# Nanobody replacements against a Wolbachia tetratricopeptide repeat protein

The target was a tetratricopeptide repeat protein from unclassified Wolbachia.

Target sequence: MFERVSPVFEKHYGSGHIQVAKLLVSHGGTHGDLGDHKEKKELLEQAFPIFEEHYGPDHPEVAKLLADLCEVYGTLGDHKKQQESFARAVSIFKEHQSPNHF

Starting nanobody, numbered sequentially along the chain: QVQLQESGGGLVQPGGSLRLSCAASGSNFLIYEMGWYRQAPGKQREQVATIDTDGSTNYADSVKGRFTISRDNAKNTVYLQMNSLKPEDTAVYYCNAYYISRGADIGSSWGQGTQVTVSS

The predicted pose of the binder on its target:
């Protein structure tokens, strides 16, 4: 039932800091390994706006987090959010490829 | 890793038809978009047709009304029905897929290509 990053990290960096968001993602991964997919989803969703603000909405780090969200939404049966995350992640990936990447 | 295998290319007369197939294989992946691209000698590879997971398609203007892309999600296979073929359609045709794999890695894969030759 613990859904927060370490209080020490939040005190040092503040709750909106990118380092806190990275810990949310890491903590979410641990929950996912234990089968706590709802908790993983909630932690990744808390991290997401911080990632967007820090990196920008079209950055590869945002795409990777969207791919993590795509996987967890699929596991939880939220197919609408899965498709939305999937489409956006792939769009960012395409924008960061060379025009003639073959 | 997603591996793609094309088939169905060959020699055909102008006005003829061919059907290309591309099967994706591998494990622990989700495919978002599949498509067909082509490359004629001395030219850059160009998009021919794409189809995404919700069935939305996109076609190059040069093939609209003549080519139809479709997919069989149960088989992870995409098809390109090519009708009213012209000499200008002569090219190596490549299958492409965009996907997310285990570990949330986003990637793309290309097939080895299949030759389509339209000669009078």
């Amino acid at each position: 039932m613990f859904e927060r990053v370490s209080p020490v990290f939040e005190k040092h960096y503040g709750s909106g800091h990118i380092q806190v968001a990275k810990l949310l993602v890491s903590h979410g991964g641990t929950h996912g390994d234990l089968g706590d997919h709802k908790e993983k989803k909630e932690l990744l969703e808390q991290a997401f706006p911080i990632f967007e603000e820090h990196y920008g909405p079209d950055h590869p780090e945002v795409a990777k987090l969207l791919a993590d969200l795509c996987e967890v939404y699929g596991t939880l049966g939220d197919h609408k959010k899965q498709q939305e995350s999937f489409a956006r992640a792939v769009s960012i990936f395409k924008e960061h490829q060379s025009p003639n990447h073959f | 890793q997603v591996q793609l295998q094309e088939s169905g290319g060959g020699l055909v007369q102008p006005g003829g038809s061919l059907r290309l197939s591309c099967a994706a294989s591998g494990s622990n992946f989700l495919i978002y978009e599949m498509g067909w691209y082509r490359q004629a000698p001395g030219k850059q590879r160009e998009q021919v047709a794409t189809i995404d997971t919700d069935g939305s398609t996109n076609y190059a203007d040069s093939v609209k009304g003549r080519f139809t892309i479709s997919r069989d999600n149960a088989k992870n296979t995409v098809y390109l029905q090519m009708n009213s073929l012209k000499p200008e359609d002569t090219a190596v045709y490549y299958c492409n897929a965009y996907y997310i794999s285990r570990g949330a890695d986003i990637g793309s894969s290309w097939g080895q290509g299949t030759q389509v030759t339209v000669s009078s």

All structures and effects on binding were computed by a model rather than measured.

## CDR1 and the CDR3 loop

Trial 1 made p.Leu30Tyr, p.Tyr99Asn and p.Ser108Thr in the binder. Leu30 in CDR1 had rested on target Phe86, while in CDR3 Tyr99 had grazed that ring and Ser108 had brushed target Phe93, Gln97 and His101. Predicted binding went sharply downward. The variant could not be placed reliably, and no single replacement could be blamed. The starting design remained the parent.

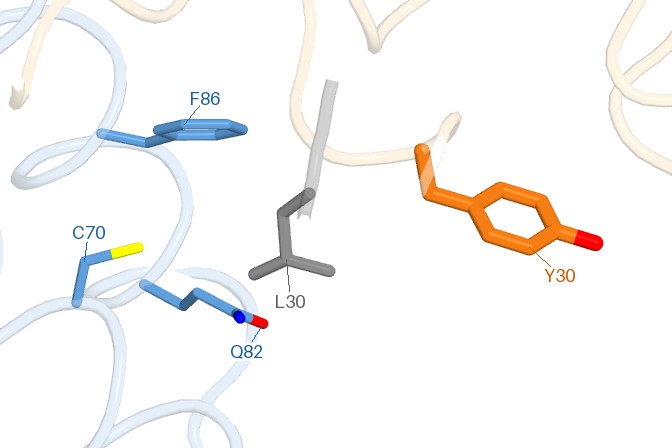
Binder p.Leu30Tyr laid onto the parent's pose, with the old side chain gray, the new one orange, and target Cys70, Gln82 and Phe86 blue. These views use one predicted model apiece and draw its polar contacts as dashes; only those that persist from model to model count as bonds in the text.

Trial 2 combined p.Tyr32Leu and p.Glu33Asn in CDR1 with p.Ser108Leu. Tyr32 had lain against target Phe86, Ala87 and Val90, and Glu33 had formed a salt bridge with target Lys94. Together they greatly weakened modelled binding. No dependable pose emerged, though losing the charge pair may have contributed.

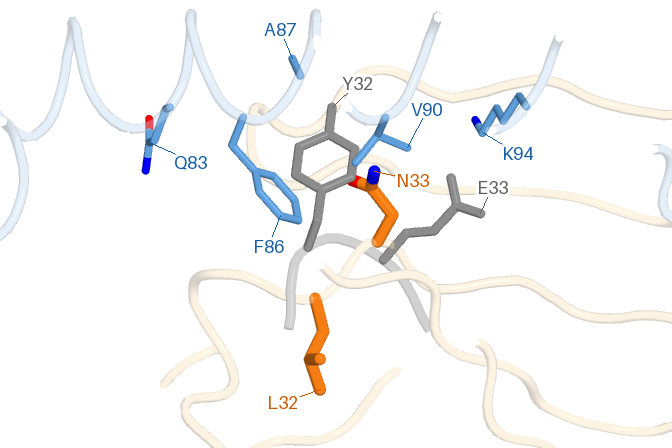
Binder p.Tyr32Leu and p.Glu33Asn with target Gln83, Phe86, Ala87, Val90 and Lys94.

Trial 3 made only p.Ser108Glu, where the serine had lightly met target Phe93, Gln97 and His101. Following this replacement, predicted binding was greatly reduced. The binder's placement became uncertain, so contacts could not explain why this parent took the longer, charged side chain so poorly.

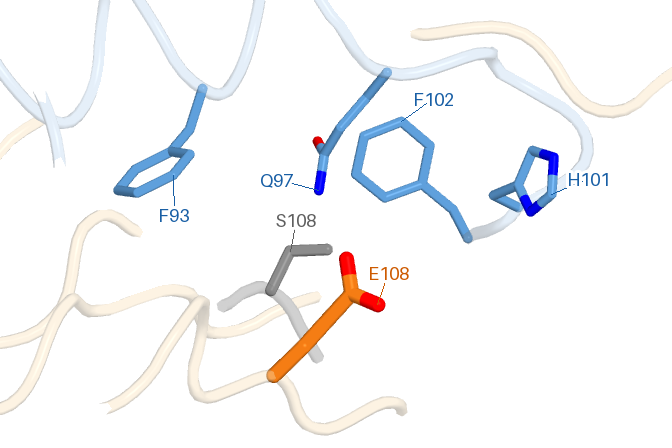
Binder p.Ser108Glu with target Phe93, Gln97, His101 and Phe102.

Trial 4 paired p.Leu30Arg with p.Ala104Gly. Leu30 had touched target Phe86, and Ala104 in CDR3 had sat against target Ala67 and Asp68. By the model's reckoning, the variant was a weaker binder than the parent. Arg30 only grazed target Glu71, and Gly104 target Ala67. Binder Tyr32 traded target Ala87 and Val90 for Cys70, and binder Gly103 lost its backbone hydrogen bond to target Lys64. Reduced nonpolar packing and a looser loop were plausible causes.

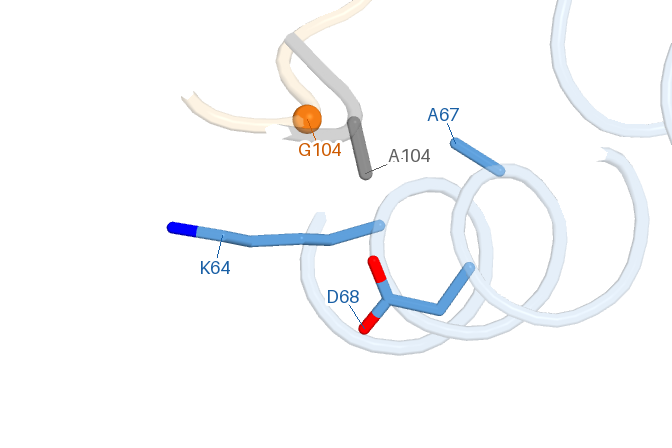
Binder p.Ala104Gly with target Lys64, Ala67 and Asp68.

## Along the target helix from Gln83 to Lys94

Trial 5 made p.Glu33His and p.Thr53Ile. Glu33 had paired with target Lys94, and Thr53 in CDR2 had hydrogen-bonded to target Gln83. In the prediction, the variant looked like a much worse binder than the parent. It had no trustworthy pose. Removal of the carboxylate, the hydroxyl or both may have mattered.

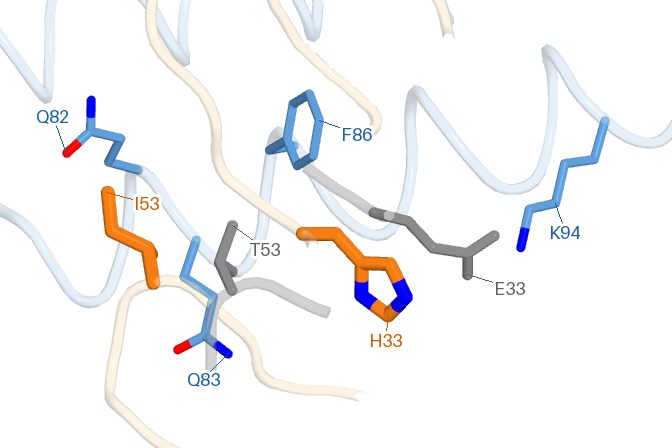
Binder p.Thr53Ile and p.Glu33His with target Gln82, Gln83, Phe86 and Lys94.

Trial 6 introduced p.Tyr98Trp and p.Gly107Glu in CDR3. Tyr98 had covered target Val90, Phe93 and Lys94, while Gly107 had just reached target Phe93. The direction of predicted binding was steeply downward. The model found no convincing arrangement. Both replacements added bulk near target Phe93, so crowding was one possibility.

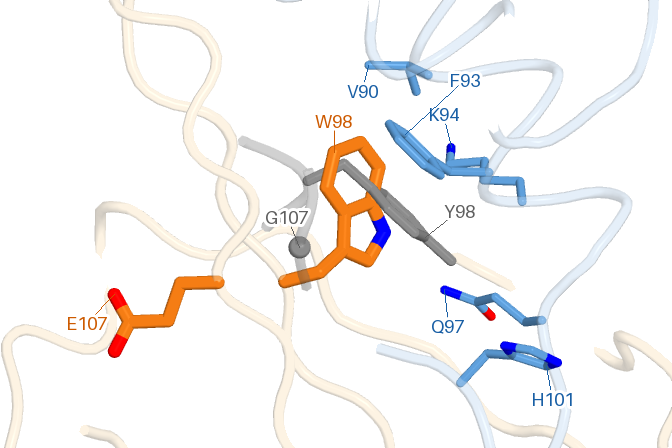
Binder p.Tyr98Trp and p.Gly107Glu with target Val90, Phe93, Lys94, Gln97 and His101.

Trial 7 combined p.Tyr32Gly with p.Gly103Ser. Tyr32 had pressed against target Phe86, Ala87 and Val90, and the Gly103 backbone had bonded to target Lys64. The pair strengthened predicted binding, and both were carried forward in a new parent. Gly32 only skimmed target Phe86, while Ser103 kept the backbone bond. Binder Asp54 now packed against target Gln83, which lost its bond to binder Thr53. Removing the ring may have let the loops settle, or serine may have steadied CDR3, but neither was tested alone.

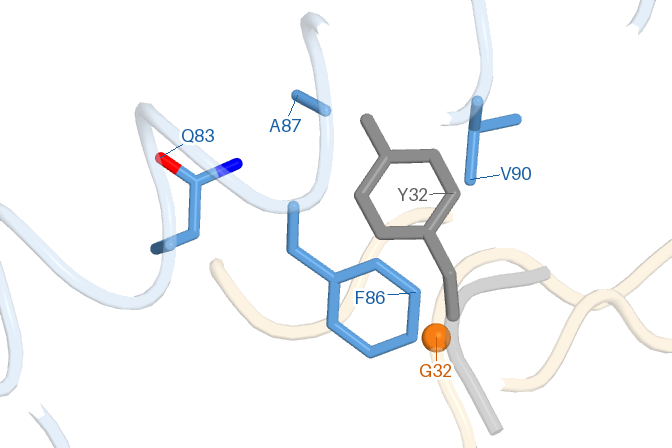
Binder p.Tyr32Gly with target Gln83, Phe86, Ala87 and Val90.

Trial 8 applied p.Glu33Asn alone, exchanging the salt-bridge partner of target Lys94 for a shorter, neutral amide. Following the replacement, computed binding was much reduced. No reliable complex was obtained, but the result suggested that this parent depended on the charge pair.

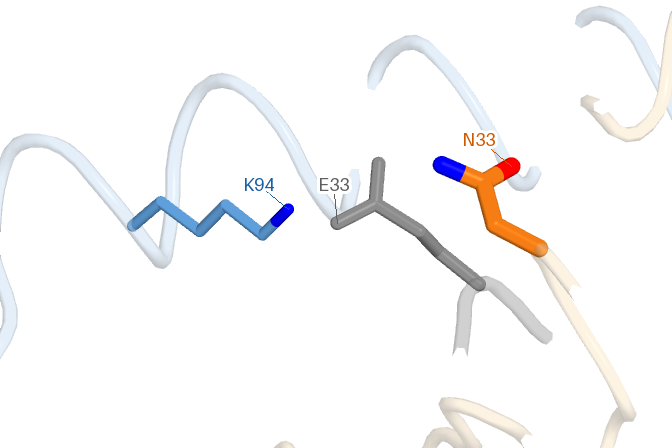
Binder p.Glu33Asn with target Lys94.

Trial 9 made p.Asp54Asn in CDR2, where the aspartate had leaned on target Gln83. The model judged the variant a weaker binder than the parent. Asn54 kept that contact, and binder Thr53 regained its hydrogen bond to the same glutamine, so the contacts did not explain the decline.

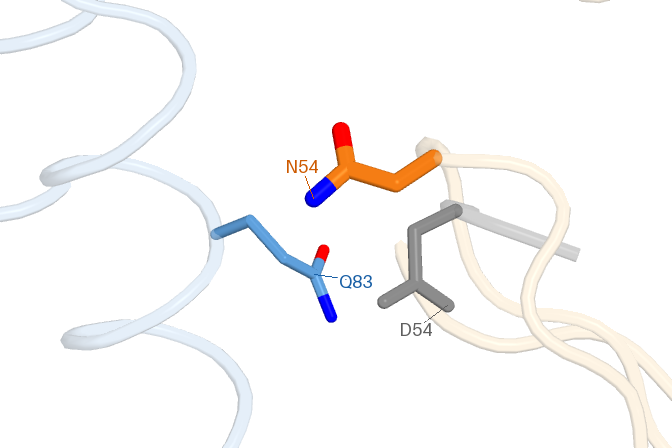
Binder p.Asp54Asn with target Gln83.

Trial 10 tested p.Ile31Thr in CDR1, where the isoleucine had made only glancing contact with target Phe86. As modelled, the variant looked like a far worse binder than the parent. Thr31 still grazed the ring, but binder Leu30 no longer packed against it. The larger, nonpolar isoleucine may have supported the loop and positioned its neighbour.

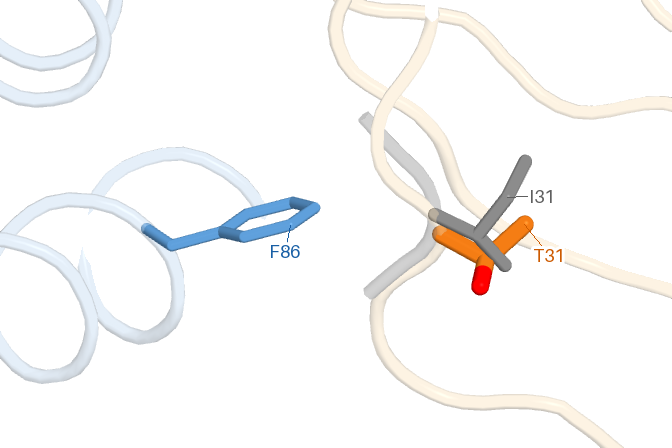
Binder p.Ile31Thr with target Phe86.

## CDR2 and the CDR3 contact surface

Trial 11 brought together p.Thr53Met, p.Asp54Asn and p.Ser108Glu. Thr53 had brushed target Gln83, Asp54 had packed against it, and Ser108 had skimmed target Phe93. Predicted binding moved upward, and all three replacements entered the parent.

Met53 spread over target Gln82, Gln83 and Phe86, and Asn54 hydrogen-bonded to the backbone of target His79. Glu108 lay on target Phe93 and bonded to target Gln97. Binder Asp52 and Tyr98 gained packing against target Gln83 and Phe86, respectively. The binder gave up the Glu33 salt bridge, along with packing by Leu30 on target Phe86 and by Ala104 on target Ala67. The reach of the longer side chains probably outweighed these losses. Both p.Asp54Asn and p.Ser108Glu had fared worse alone, so their effects seemed to depend on context, and methionine was never isolated.

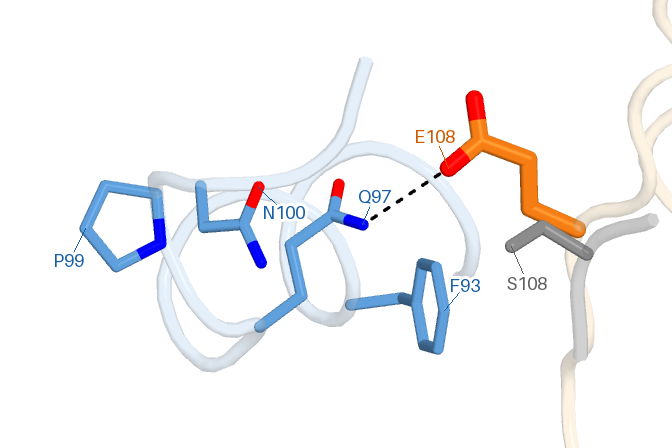
Binder p.Ser108Glu with target Phe93, Gln97, Pro99 and Asn100.

Trial 12 made p.Ala104Leu, where the alanine now barely reached target Lys64, Ala67 and Asp68. Following this replacement, predicted binding was enhanced, and the variant became the parent. Leu104 packed against all three and against target Glu71. Leucine probably filled space that a methyl group could not, covering the target's alanine and the carbon stems of its charged neighbours.

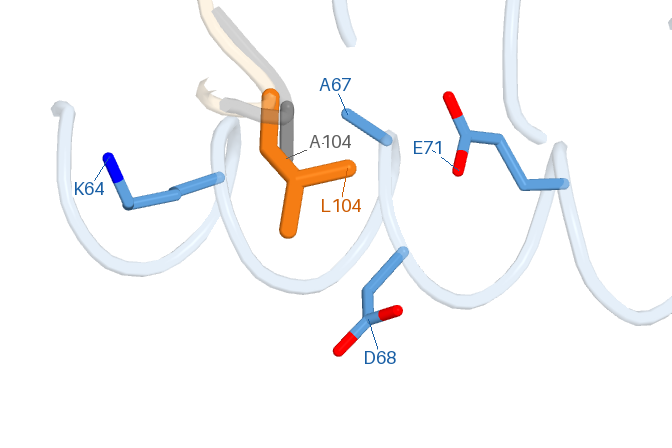
Binder p.Ala104Leu with target Lys64, Ala67, Asp68 and Glu71.

Trial 13 combined p.Tyr98Phe, p.Tyr99Val and p.Ser101Lys in CDR3. Tyr98 had contacted target Phe86, Val90, Phe93 and Lys94, while Tyr99 and Ser101 had grazed target Phe86 and Glu71, respectively. By the model's reckoning, this was a far weaker binder than the parent. Its pose was too uncertain to show which replacement was responsible.

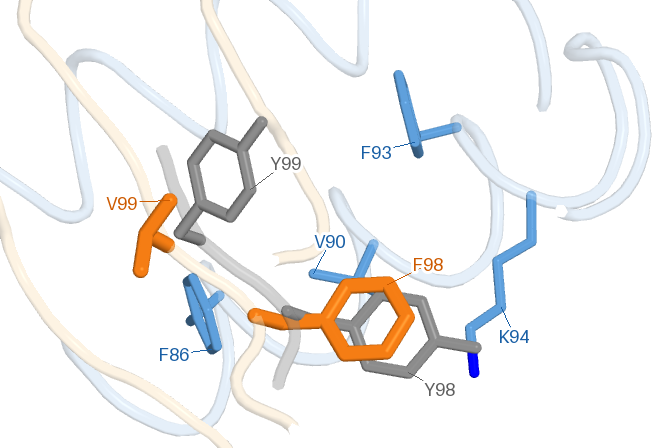
Binder p.Tyr98Phe and p.Tyr99Val with target Phe86, Val90, Phe93 and Lys94.

Trial 14 isolated p.Tyr98Phe, removing only the hydroxyl from the ring on that same target patch. In the prediction, it looked like neither a better nor a worse binder, and the parent kept tyrosine. Phe98 preserved the packing, suggesting that the ring did the work and that the loss in trial 13 involved one or both of the other replacements.

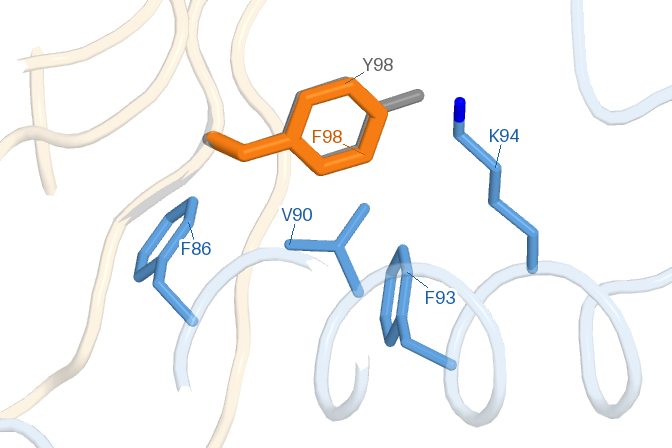
Binder p.Tyr98Phe with target Phe86, Val90, Phe93 and Lys94.

## The edges and centre of the interface

Trial 15 tested p.Glu108Tyr. The glutamate had rested on target Phe93 and hydrogen-bonded to target Gln97 and His101. Expected binding turned sharply downward. Tyr108 merely brushed target Phe102, and the binder shifted, bringing its Leu30 onto target Ala67, Cys70 and Glu71. Binder Asn54 lost its bond to target His79, and binder Tyr98 left target Phe93 and Lys94. The bulky ring apparently could not reproduce the carboxylate's polar contacts.

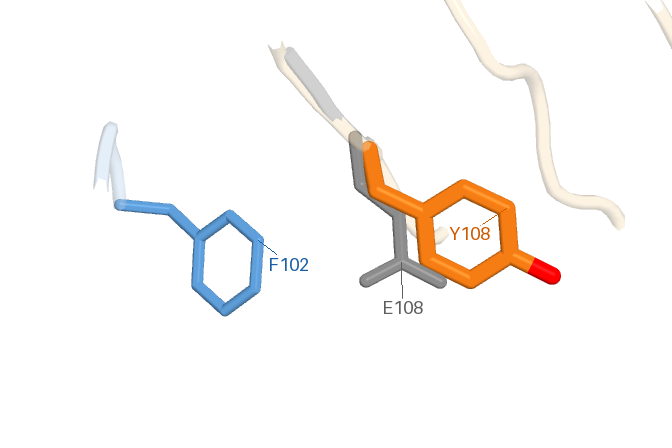
Binder p.Glu108Tyr with target Phe102, the parent laid onto the variant's pose.

Trial 16 made p.Leu30Trp, p.Asp52Gly and p.Asn54Asp. Leu30 had skimmed target Cys70 and Gln82, Asp52 had packed against target Gln83, and Asn54 had touched and bonded to target His79. The set greatly weakened predicted binding. Trp30 found target Glu71 and Gly74, but Gly52 hardly reached target Gln83, and Asp54 lay on that glutamine instead of the histidine. Binder Asp105 lost its salt bridge to target Lys64, and binder Ile106 came off target Val90. The tryptophan's contacts seemingly could not offset the losses in CDR2 and CDR3.

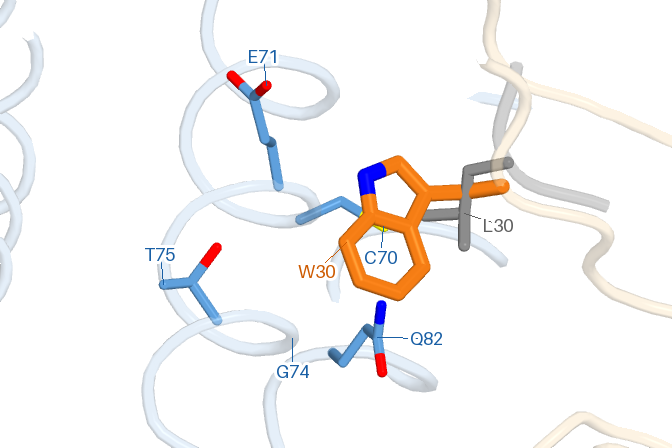
Binder p.Leu30Trp with target Cys70, Glu71, Gly74, Thr75 and Gln82.

Trial 17 made p.Tyr99Gly, at a residue that had only grazed target Phe86. Following the replacement, modelled binding was greatly reduced. Gly99 still grazed that ring, but the binder moved, with gains and losses like those of trial 15. The tyrosine probably supported the shape of CDR3, which flexible glycine could not do.

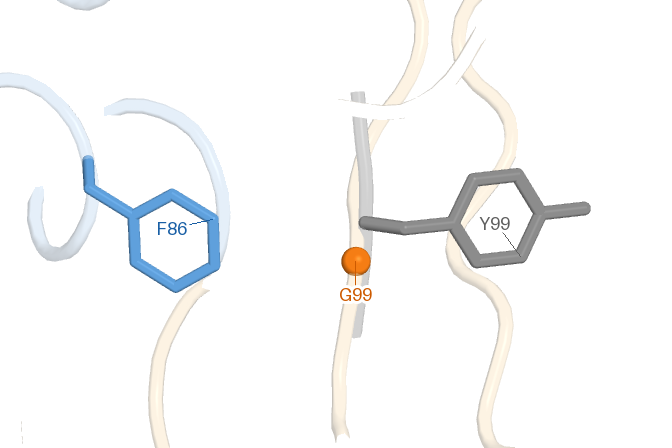
Binder p.Tyr99Gly with target Phe86.

Trial 18 combined p.Asn54Asp, p.Tyr98Asp and p.Glu108Tyr. Asn54 had bonded to target His79, Tyr98 had covered the patch around target Val90, and Glu108 had bonded to target Gln97 and His101. The model rated the variant a far weaker binder than the parent. In an altered pose, Asp54 packed against target His79 without the bond, Asp98 kept only target Phe86, and Tyr108 had no stable partner. Binder Leu30 gained contacts while Ile100 and Ser103 lost some. A charge probably suited the largely nonpolar patch poorly, although p.Glu108Tyr had been very costly alone.

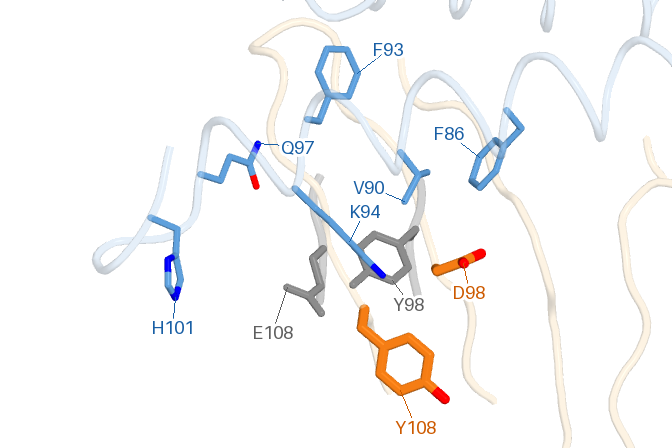
Binder p.Tyr98Asp and p.Glu108Tyr with target Phe86, Val90, Phe93, Lys94, Gln97 and His101.

Trial 19 introduced p.Leu30Asp, p.Ile100Pro and p.Leu104Val. Leu30 had brushed target Cys70 and Gln82, Ile100 had bridged target Ala67, Cys70 and Phe86, and Leu104 had covered target Lys64, Ala67, Asp68 and Glu71. As computed, the variant looked like a much worse binder than the parent. Pro100 retained only target Phe86, while Asp30 and Val104 made no lasting contact. The binder shifted, restoring its Glu33 salt bridge but losing hydrogen bonds from its Met53 and Asn54. Proline may have distorted CDR3, and valine may have lacked reach.

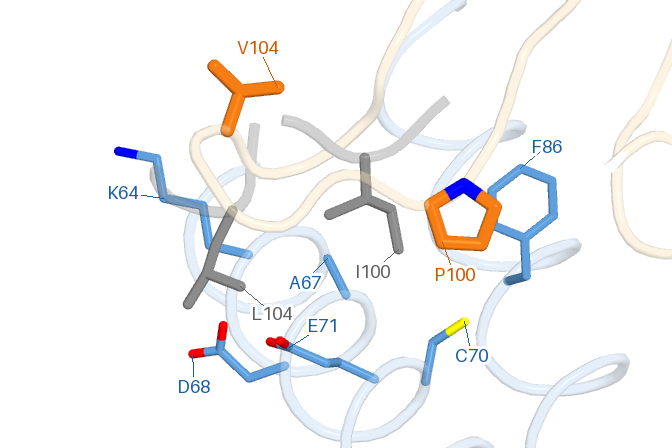
Binder p.Ile100Pro and p.Leu104Val with target Lys64, Ala67, Asp68, Cys70, Glu71 and Phe86.

## The whole interface

The best design came from trial 12 and carried p.Tyr32Gly, p.Thr53Met, p.Asp54Asn, p.Gly103Ser, p.Ala104Leu and p.Ser108Glu. It was predicted to bind far better than the start, with a confidently modelled interface.

Its sequence: QVQLQESGGGLVQPGGSLRLSCAASGSNFLIGEMGWYRQAPGKQREQVATIDMNGSTNYADSVKGRFTISRDNAKNTVYLQMNSLKPEDTAVYYCNAYYISRSLDIGESWGQGTQVTVSS

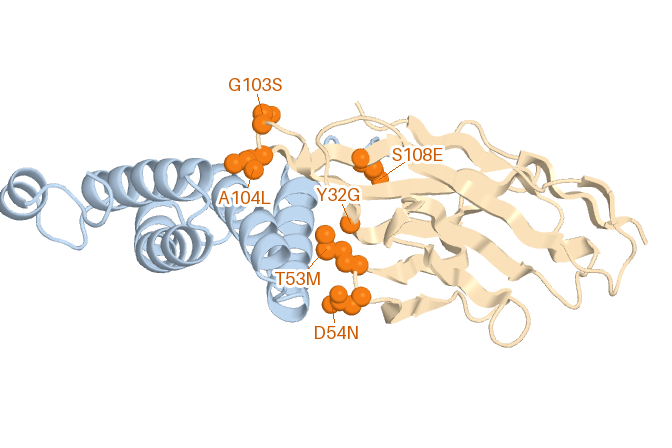
The whole final complex, with the target pale blue, the binder pale orange and side chains that differ from the start as orange spheres.

The predictions favored a nonpolar CDR3 surface laid across the target's helices. Binder position 98 suited tyrosine or phenylalanine against target Phe86, Val90, Phe93 and Lys94, and position 104 suited leucine around target Ala67. Binder Ile100 spanned target Ala67, Cys70 and Phe86, while Ile106, never varied, covered target Ala89, Val90 and Phe93.

Around this core, the favored binder met target Lys64 with Asp105 and the Ser103 backbone, and target Gln97 and His101 with Glu108. In CDR2 it placed a long, flexible Met53 across target Gln82, Gln83 and Phe86, and Asn54 at the backbone of target His79. The replacements at 53, 54 and 108 were seen to help only as a set.

The predictions argued against tyrosine at binder position 108 and against shortening and neutralizing Glu33 while it held target Lys94. Aspartate at 98 and proline at 100 also looked unfavorable, though only tested in combinations. They also favored keeping binder Ile31 and Tyr99, which scarcely touched the target but probably held the contacting loops in place.